# Editing a minibinder against a phage protein

The target was a small, largely helical phage protein, or possibly one domain of it. The binder was a helical design of 75 residues.

Target sequence: MKLNKQEQTVIVGHLINNVIGLELVKQHIDPQKLEKAVALHNEMNDDMTPKQCREALISALDKTIDEFLKE

Starting design: SARKAMRKAFRAARRALKDPDADPEDVAEEFFDIAQDYLDNNDPDDEENMDVVLQILLILSLTVERIRERKAAQQ

Folding the sequences together gives this model.
């Protein structure tokens, strides 16, 4: 199932907030790549309203549940 | 397949959320193993396969957020 750019943006933001700080992840991520990823996320997120962010996250979750339910 | 990977991720999330002592580091290790197994069997240059990986990691991120909220509420 294919995610659009807004969906990818909000997933990355959620990962930055909740997963990037884990020790397993921090030891393996180049700090300069992380800084670039955060900057890119912030730039893309600035083009989205809070409503667009919520809708994109719900849509991404709906696609994930749909994948789980496939026969 | 993507369906099998999602079911593995969903089961891992359920186990972590039922375990009051779940450690986010151990949970993340399990999710990364699921994602790596998917990419071992599916071409990582295909954008749709990377979208499946993002979906697996979304489930992980939501699970970790919930574990942390639960632990904060216990303190």
């Amino acid at each position: 199932m294919k995610l659009n750019k807004q969906e990818q943006t909000v997933i990355v933001g959620h990962l930055i907030n909740n997963v990037i700080g884990l020790e397993l992840v921090k030891q393996h991520i180049d700090p300069q790549k992380l800084e670039k990823a955060v900057a890119l996320h912030n730039e893309m997120n600035d083009d989205m309203t809070p409503k667009q962010c919520r809708e994109a996250l719900i849509s991404a979750l709906d696609k994930t549940i749909d994948e789980f339910l496939k026969e | 397949s993507a369906r099998k990977a999602m079911r593995k991720a969903f089961r891992a999330a359920r186990r972590a959320l039922k375990d009051p002592d779940a450690d986010p580091e151990d949970v993340a290790e399990e999710f990364f193993d699921i994602a790596q197994d998917y990419l071992d069997n599916n071409d990582p240059d295909d954008e749709e396969n990377m979208d499946v990986v993002l979906q697996i990691l979304l489930i992980l991120s939501l699970t970790v957020e919930r574990i942390r909220e639960r632990k904060a509420a216990q303190q």

The site spanned the target's nonpolar Leu3, Ile11, Leu15, Val19, Leu24 and Phe68, alongside polar residues such as Gln8, His14, Thr64 and Glu67. The binder's third helix made most of the contacts, flanked by the other two.

All structures and outcomes here were predicted by a model, and none was measured. Each candidate was built from, and compared with, the best design so far.

## Candidate 1: Ala2Arg and Gln55Phe

Binder Ala2 lay against target Glu67, while binder Gln55 hydrogen-bonded to the target's Thr64 and Lys63 backbone. In the prediction, the pair appeared detrimental to binding and was dropped. The model could not place this binder reliably, so any crowding by the larger side chains remained a guess.

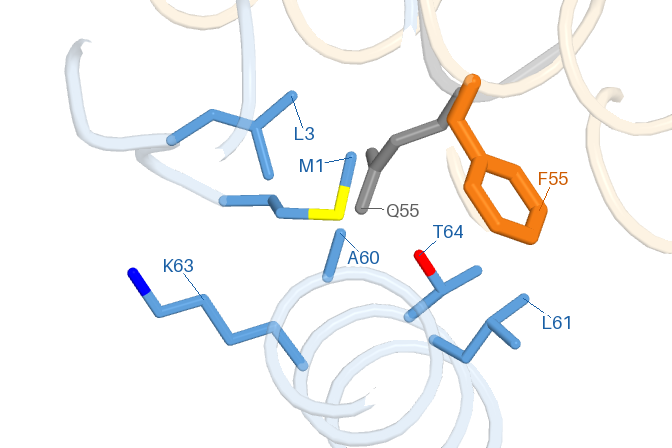
Gln55Phe near Leu3, Lys63 and Thr64, with the old side chain gray, the new one orange and target residues blue. Here and below, any dashes link polar atoms that lie close in one sampled model; the text follows the consensus of the predictions, so the two can differ.

## Candidate 2: Phe32Asn

Binder Phe32, on the second helix, covered target Val19, Leu24 and Val25. As a result of this edit, much predicted affinity was lost, and Phe32 stayed. No dependable arrangement of the complex emerged. A small, polar amide was probably a poor cover for that greasy patch.

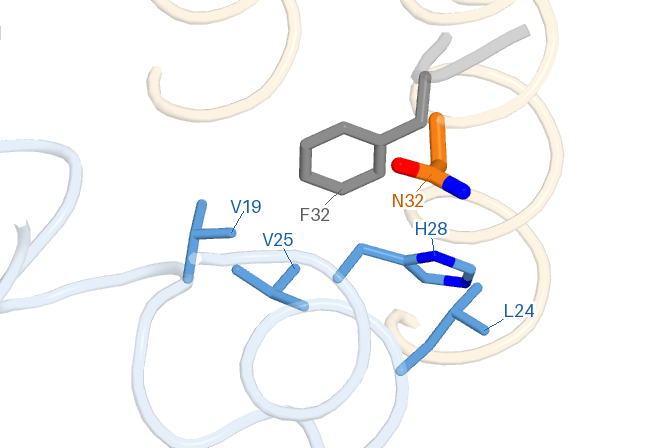
Phe32Asn beside target Val19, Leu24 and Val25.

## Candidate 3: Ala2Ser and Gln55Met

Binder Ala2 touched target Glu67, and binder Gln55 made hydrogen bonds at target Lys63 and Thr64. Upon these edits, the modelled complex formed far more readily, and both were carried forward.

Ser2 gained a hydrogen bond to target Glu67. Met55 gave up glutamine's bonds but nestled among target Met1, Leu3, Lys63, Thor64 and Glu67. A flexible, nonpolar chain may have fitted where a rigid ring did not, though neither edit was tested alone.

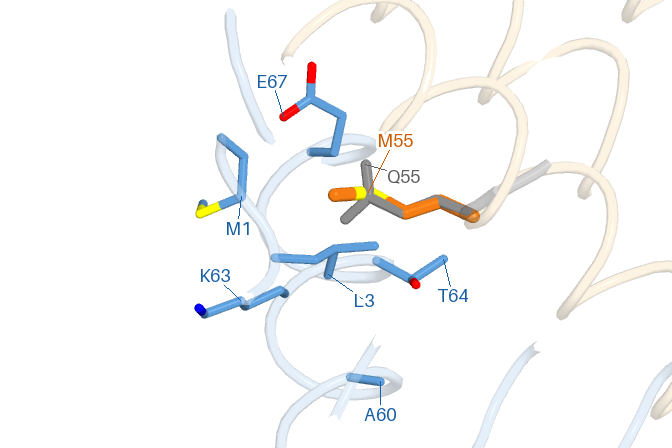
Gln55Met among target Met1, Leu3, Lys63, Thr64 and Glu67.

## Candidate 4: Phe10Asn and Leu54Gln

Binder Phe10 rested on target Thr64 and Phe68, and binder Leu54 on target Leu3, Gln8 and Ile11. It seemed that the edits left predicted affinity far lower, so both were discarded. The binder's position became uncertain. Each swap put an amide where a hydrophobic contact had been, and either could have been responsible.

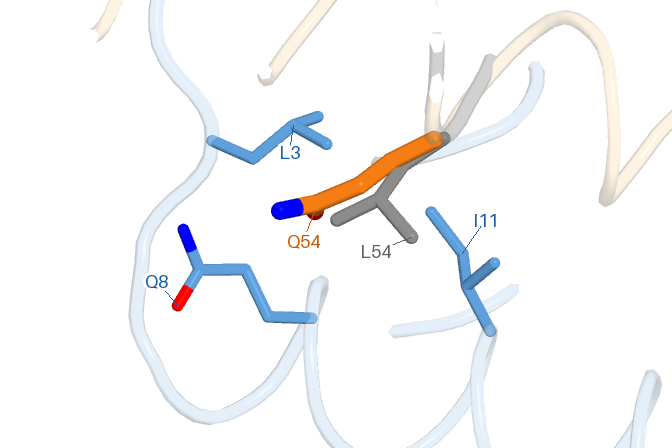
Leu54Gln, overlaid on the earlier design's pose, with target Leu3, Gln8 and Ile11.

## Candidate 5: Glu25Ile and Leu54Met

Binder Glu25 touched target Leu22 and hydrogen-bonded to the backbone of target Glu23 and Leu24. Binder Leu54 met target Leu3, Gln8 and Ile11. When these edits went in, predicted affinity fell, and neither was kept.

Met54 retained leucine's partners, but Ile25 reached only target Leu24, and binder Phe32 lost target Val19. Isoleucine's side chain cannot hydrogen-bond, which made position 25 the likelier, though unproven, cause.

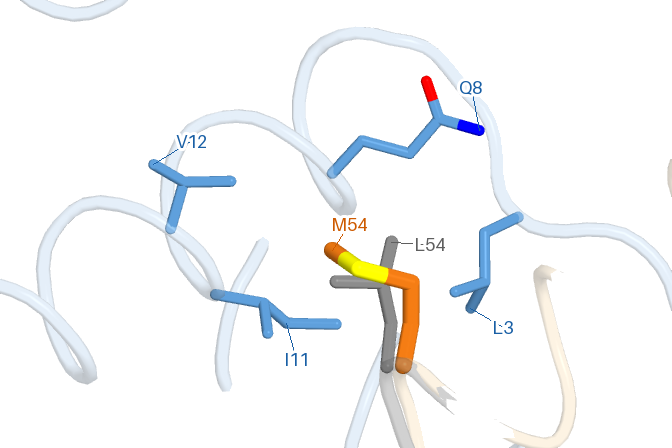
Leu54Met beside target Leu3, Gln8 and Ile11.

## Candidate 6: Pro24Ile and Asp51Ser

Binder Pro24 only grazed target Leu22. Binder Asp51 hydrogen-bonded to the target's Gln8 and Leu3 backbone. The mutant was expected to bind more avidly and became the best design so far.

Ile24 settled against target Leu22. Ser51 lost the bond to target Gln8 but kept the backbone bond and touched target Lys2. Added nonpolar contact could explain the gain, as could a neutral hydroxyl being cheaper to bury than a carboxylate.

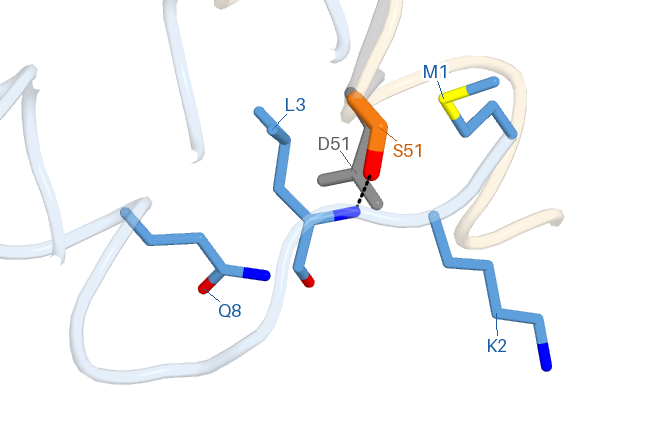
Asp51Ser near target Lys2, Leu3 and Gln8.

## Candidate 7: Arg3Glu and Arg68Asn

Binder Arg3 brushed target Lys70 and Glu71, and binder Arg68 hydrogen-bonded to the target's Asn18 backbone. The combination appeared detrimental to modelled binding and was set aside.

Glu3 lay against target Lys70, while the short Asn68 had no stable partner. Lost reach may have mattered, as may the extra negative charge near the target's acidic end.

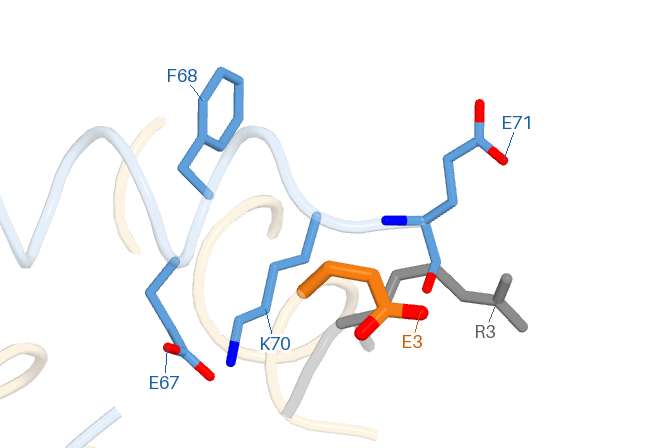
Arg3Glu near target Glu67, Lys70 and Glu71.

## Candidate 8: Leu58Phe

Binder Leu58, midway along the third helix, sat against target Ile11, Ala60 and Leu61. Predicted affinity was gained as a result of this edit, which was carried forward.

Phe58 kept those partners and also reached the target's His14 and Leu57. Nearby, binder Glu65 gained a hydrogen bond to target His14, while binder Ser61 lost one to target Asn18. The ring probably filled a hydrophobic hollow that leucine had only partly occupied.

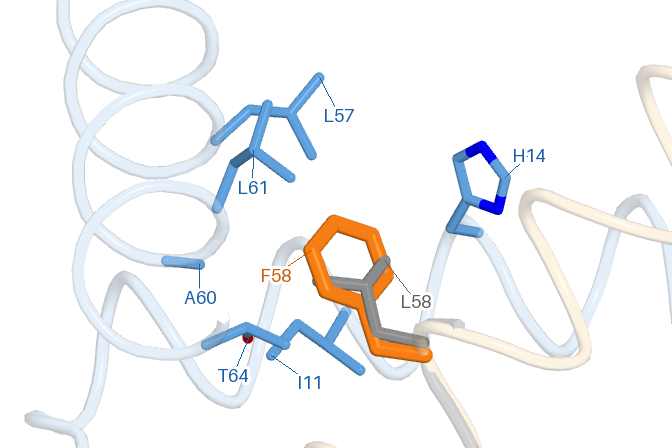
Leu58Phe among target Ile11, His14, Leu57, Ala60 and Leu61.

## Candidate 9: Met6Ser and Leu62Gly

Binder Met6 stretched across target Thr64, Glu67 and Phe68, and binder Leu62 leaned on target His14. Upon this double edit, the predicted complex formed far less readily, so it was abandoned.

Ser6 reached only target Glu67, and Gly62 made no lasting contact. Both edits removed nonpolar surface, and glycine may also have loosened the helix.

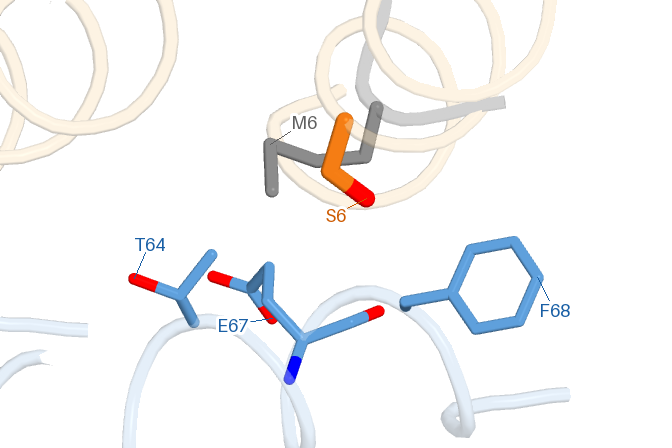
Met6Ser beside target Thr64, Glu67 and Phe68.

## Candidate 10: Glu47Lys and Leu57Pro

Binder Glu47 made slight contact with target Lys2, and binder Leu57 rested on target Leu15. The edits seemed to leave computed affinity much lower and were rejected.

The model found no trustworthy placement. Proline lacks the backbone hydrogen that a helix needs and may have disrupted the main binding helix, while Lys47 could have repelled target Lys2.

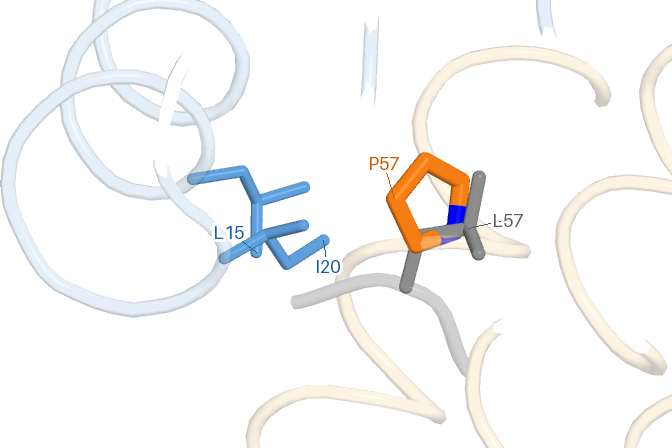
Leu57Pro near target Leu15 and Ile20.

## Candidate 11: Arg68Tyr

Binder Arg68, late in the third helix, hydrogen-bonded to the target's Asn18 backbone. With tyrosine put in its place, predicted affinity roughly held, and the best design so far stayed unchanged.

Tyr68 only skimmed target Asn18 and Leu22. Arginine's bond therefore looked dispensable, or was offset by new contacts of binder Glu47 and Met55 with the target's N-terminus.

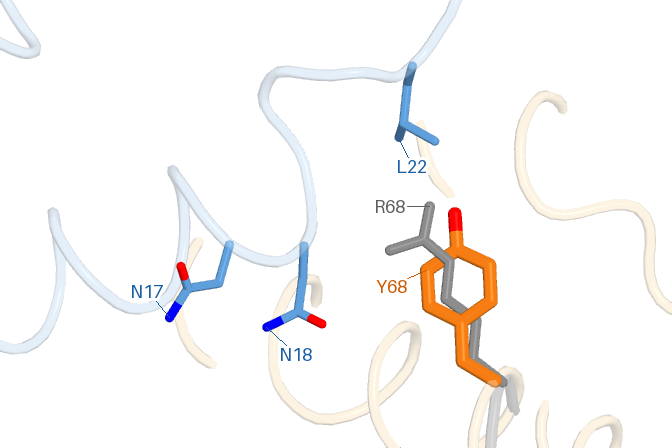
Arg68Tyr near target Asn17, Asn18 and Leu22.

## Candidate 12: Met6Ile and Ser51Asp

Binder Met6 spanned target Thr64, Glu67 and Phe68, while binder Ser51 hydrogen-bonded to the target's Leu3 backbone. This mutant was expected to bind far less avidly and went no further.

Asp51 restored the bond to target Gln8, but Ile6 missed target Thr64, and binder Glu48 lost its hold on target Met1. Isoleucine's shorter, branched shape or the returning charge could have been at fault.

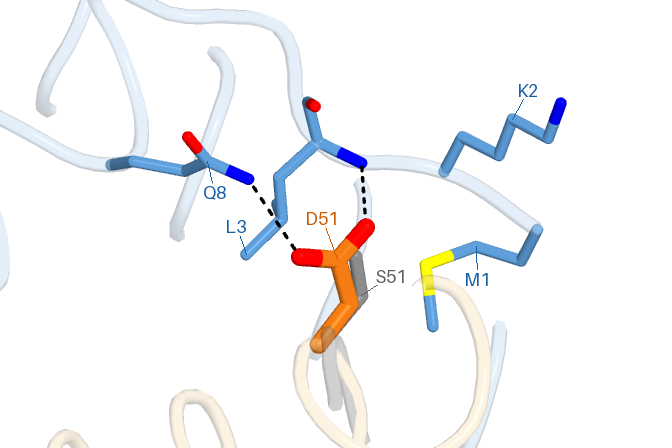
Ser51Asp near target Met1, Lys2, Leu3 and Gln8.

## Candidate 13: Glu47Trp and Arg68Gln

Binder Glu47 sat at the fringe of target Lys2, and binder Arg68 bonded to the target's Asn18 backbone. The pair appeared detrimental to predicted binding and was not retained.

Trp47 lay against target Lys2 and Gln8, while Gln68 scarcely reached target Asn18. Since tyrosine had shed the same backbone bond without apparent cost, the contacts offered no clear explanation.

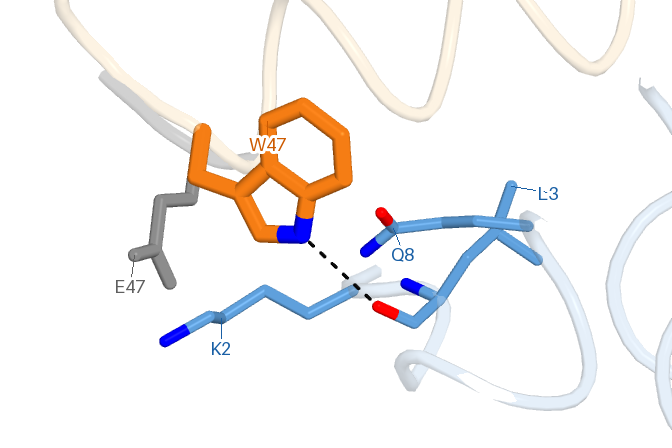
Glu47Trp beside target Lys2, Leu3 and Gln8.

## Candidate 14: Arg3Leu and Met6Glu

Binder Arg3 hovered by target Lys70 and Glu71, and binder Met6 covered target Thr64, Glu67 and Phe68. As a result of these edits, a great deal of modelled affinity was lost, and both were dropped.

Leu3 made only glancing contact with target Glu67. Glu6 lost target Thr64 and Phe68 and brought its negative charge close to target Glu67, which binder Ser2 no longer held. Repulsion and lost hydrophobic cover were plausible causes.

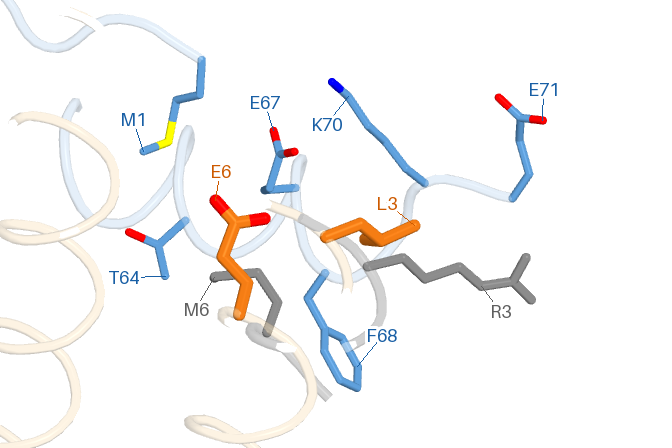
Met6Glu and Arg3Leu near target Thr64, Glu67, Phe68 and Lys70.

## Candidate 15: Ile59His and Leu60Phe

Binder Ile59 touched target Thr64, and binder Leu60 touched target Val19. Upon these edits, the computed complex formed much less readily, so neither stayed.

His59 found no consistent partner. Phe60 reached target Val19 and Leu22, but binder Phe32 lost target Val19. The new ring may have crowded its neighbor, or the more polar histidine may have fitted poorly.

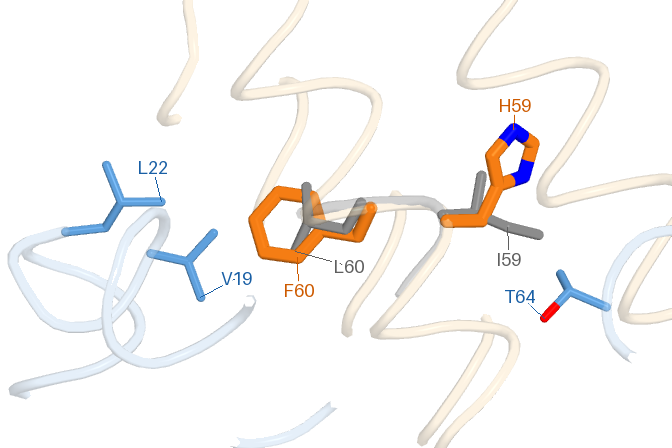
Leu60Phe and Ile59His with target Val19, Leu22 and Thr64.

## Candidate 16: Leu57Ile

Binder Leu57 lay against target Leu15. It seemed that this edit left predicted affinity lower, and leucine was retained.

Ile57 touched the same residue, so the contacts did not explain the drop. Isoleucine branches closer to the backbone and may have suited the helix or the local fit less well.

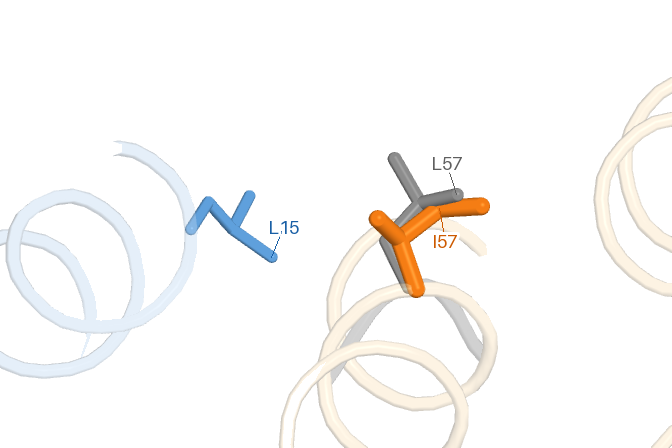
Leu57Ile beside target Leu15.

## Candidate 17: Arg7Glu and Leu60Ile

Binder Arg7 lightly touched target Phe68, and binder Leu60 rested on target Val19. When these edits were introduced, predicted affinity fell, and they were left out.

Glu7 moved against target Phe68, while Ile60 nearly lost target Val19. Thinner hydrophobic contact or added negative charge near the target's acidic end could account for the decline.

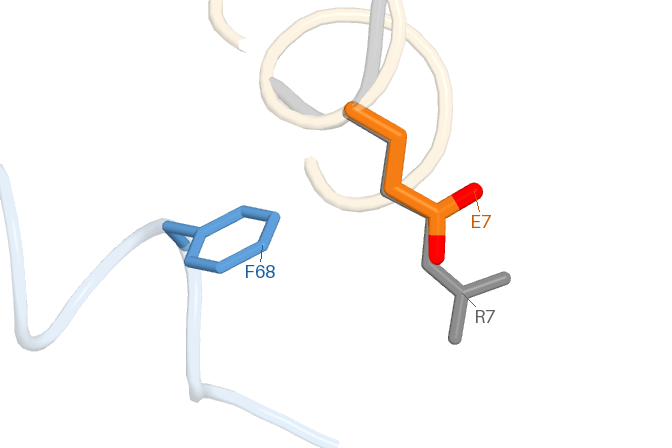
Arg7Glu beside target Phe68.

## What this target wants from a binder

The best design overall was candidate 8, carrying Ala2Ser, Pro24Ile, Asp51Ser, Gln55Met and Leu58Phe. It was predicted to bind far better than the start, with a confidently modelled interface.

Final design: SSRKAMRKAFRAARRALKDPDADIEDVAEEFFDIAQDYLDNNDPDDEENMSVVLMILFILSLTVERIRERKAAQQ

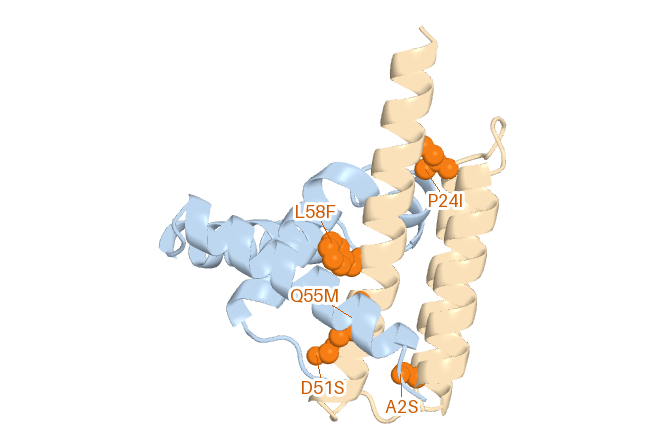
The final complex, with the target pale blue, the binder pale orange and side chains that differ from the start as orange spheres.

The predictions favored well-fitted hydrophobic side chains. Single edits gave the firmest evidence: binder Phe58 in the hollow by target Ile11 and Leu61, binder Phe32 over target Val19, Leu24 and Val25, and binder Leu57 against target Leu15.

Paired edits more tentatively favored flexible methionines at binder positions 6 and 55, both near target Thr64 and Glu67. They also supported the binder's Phe10, Ile24, Leu54, Ile59, Leu60 and Leu62. The preferred polar residues made specific hydrogen bonds: binder Ser2 to target Glu67, and binder Glu25 and Ser51 to the target backbone. Binder position 68 accepted either arginine or tyrosine.

The predictions argued against polar or tiny replacements on hydrophobic patches, negative charge beside target Glu67, and proline or glycine within the third helix. Even swapping leucine for isoleucine at binder position 57 carried a predicted cost, so shape appeared to matter as well as hydrophobicity.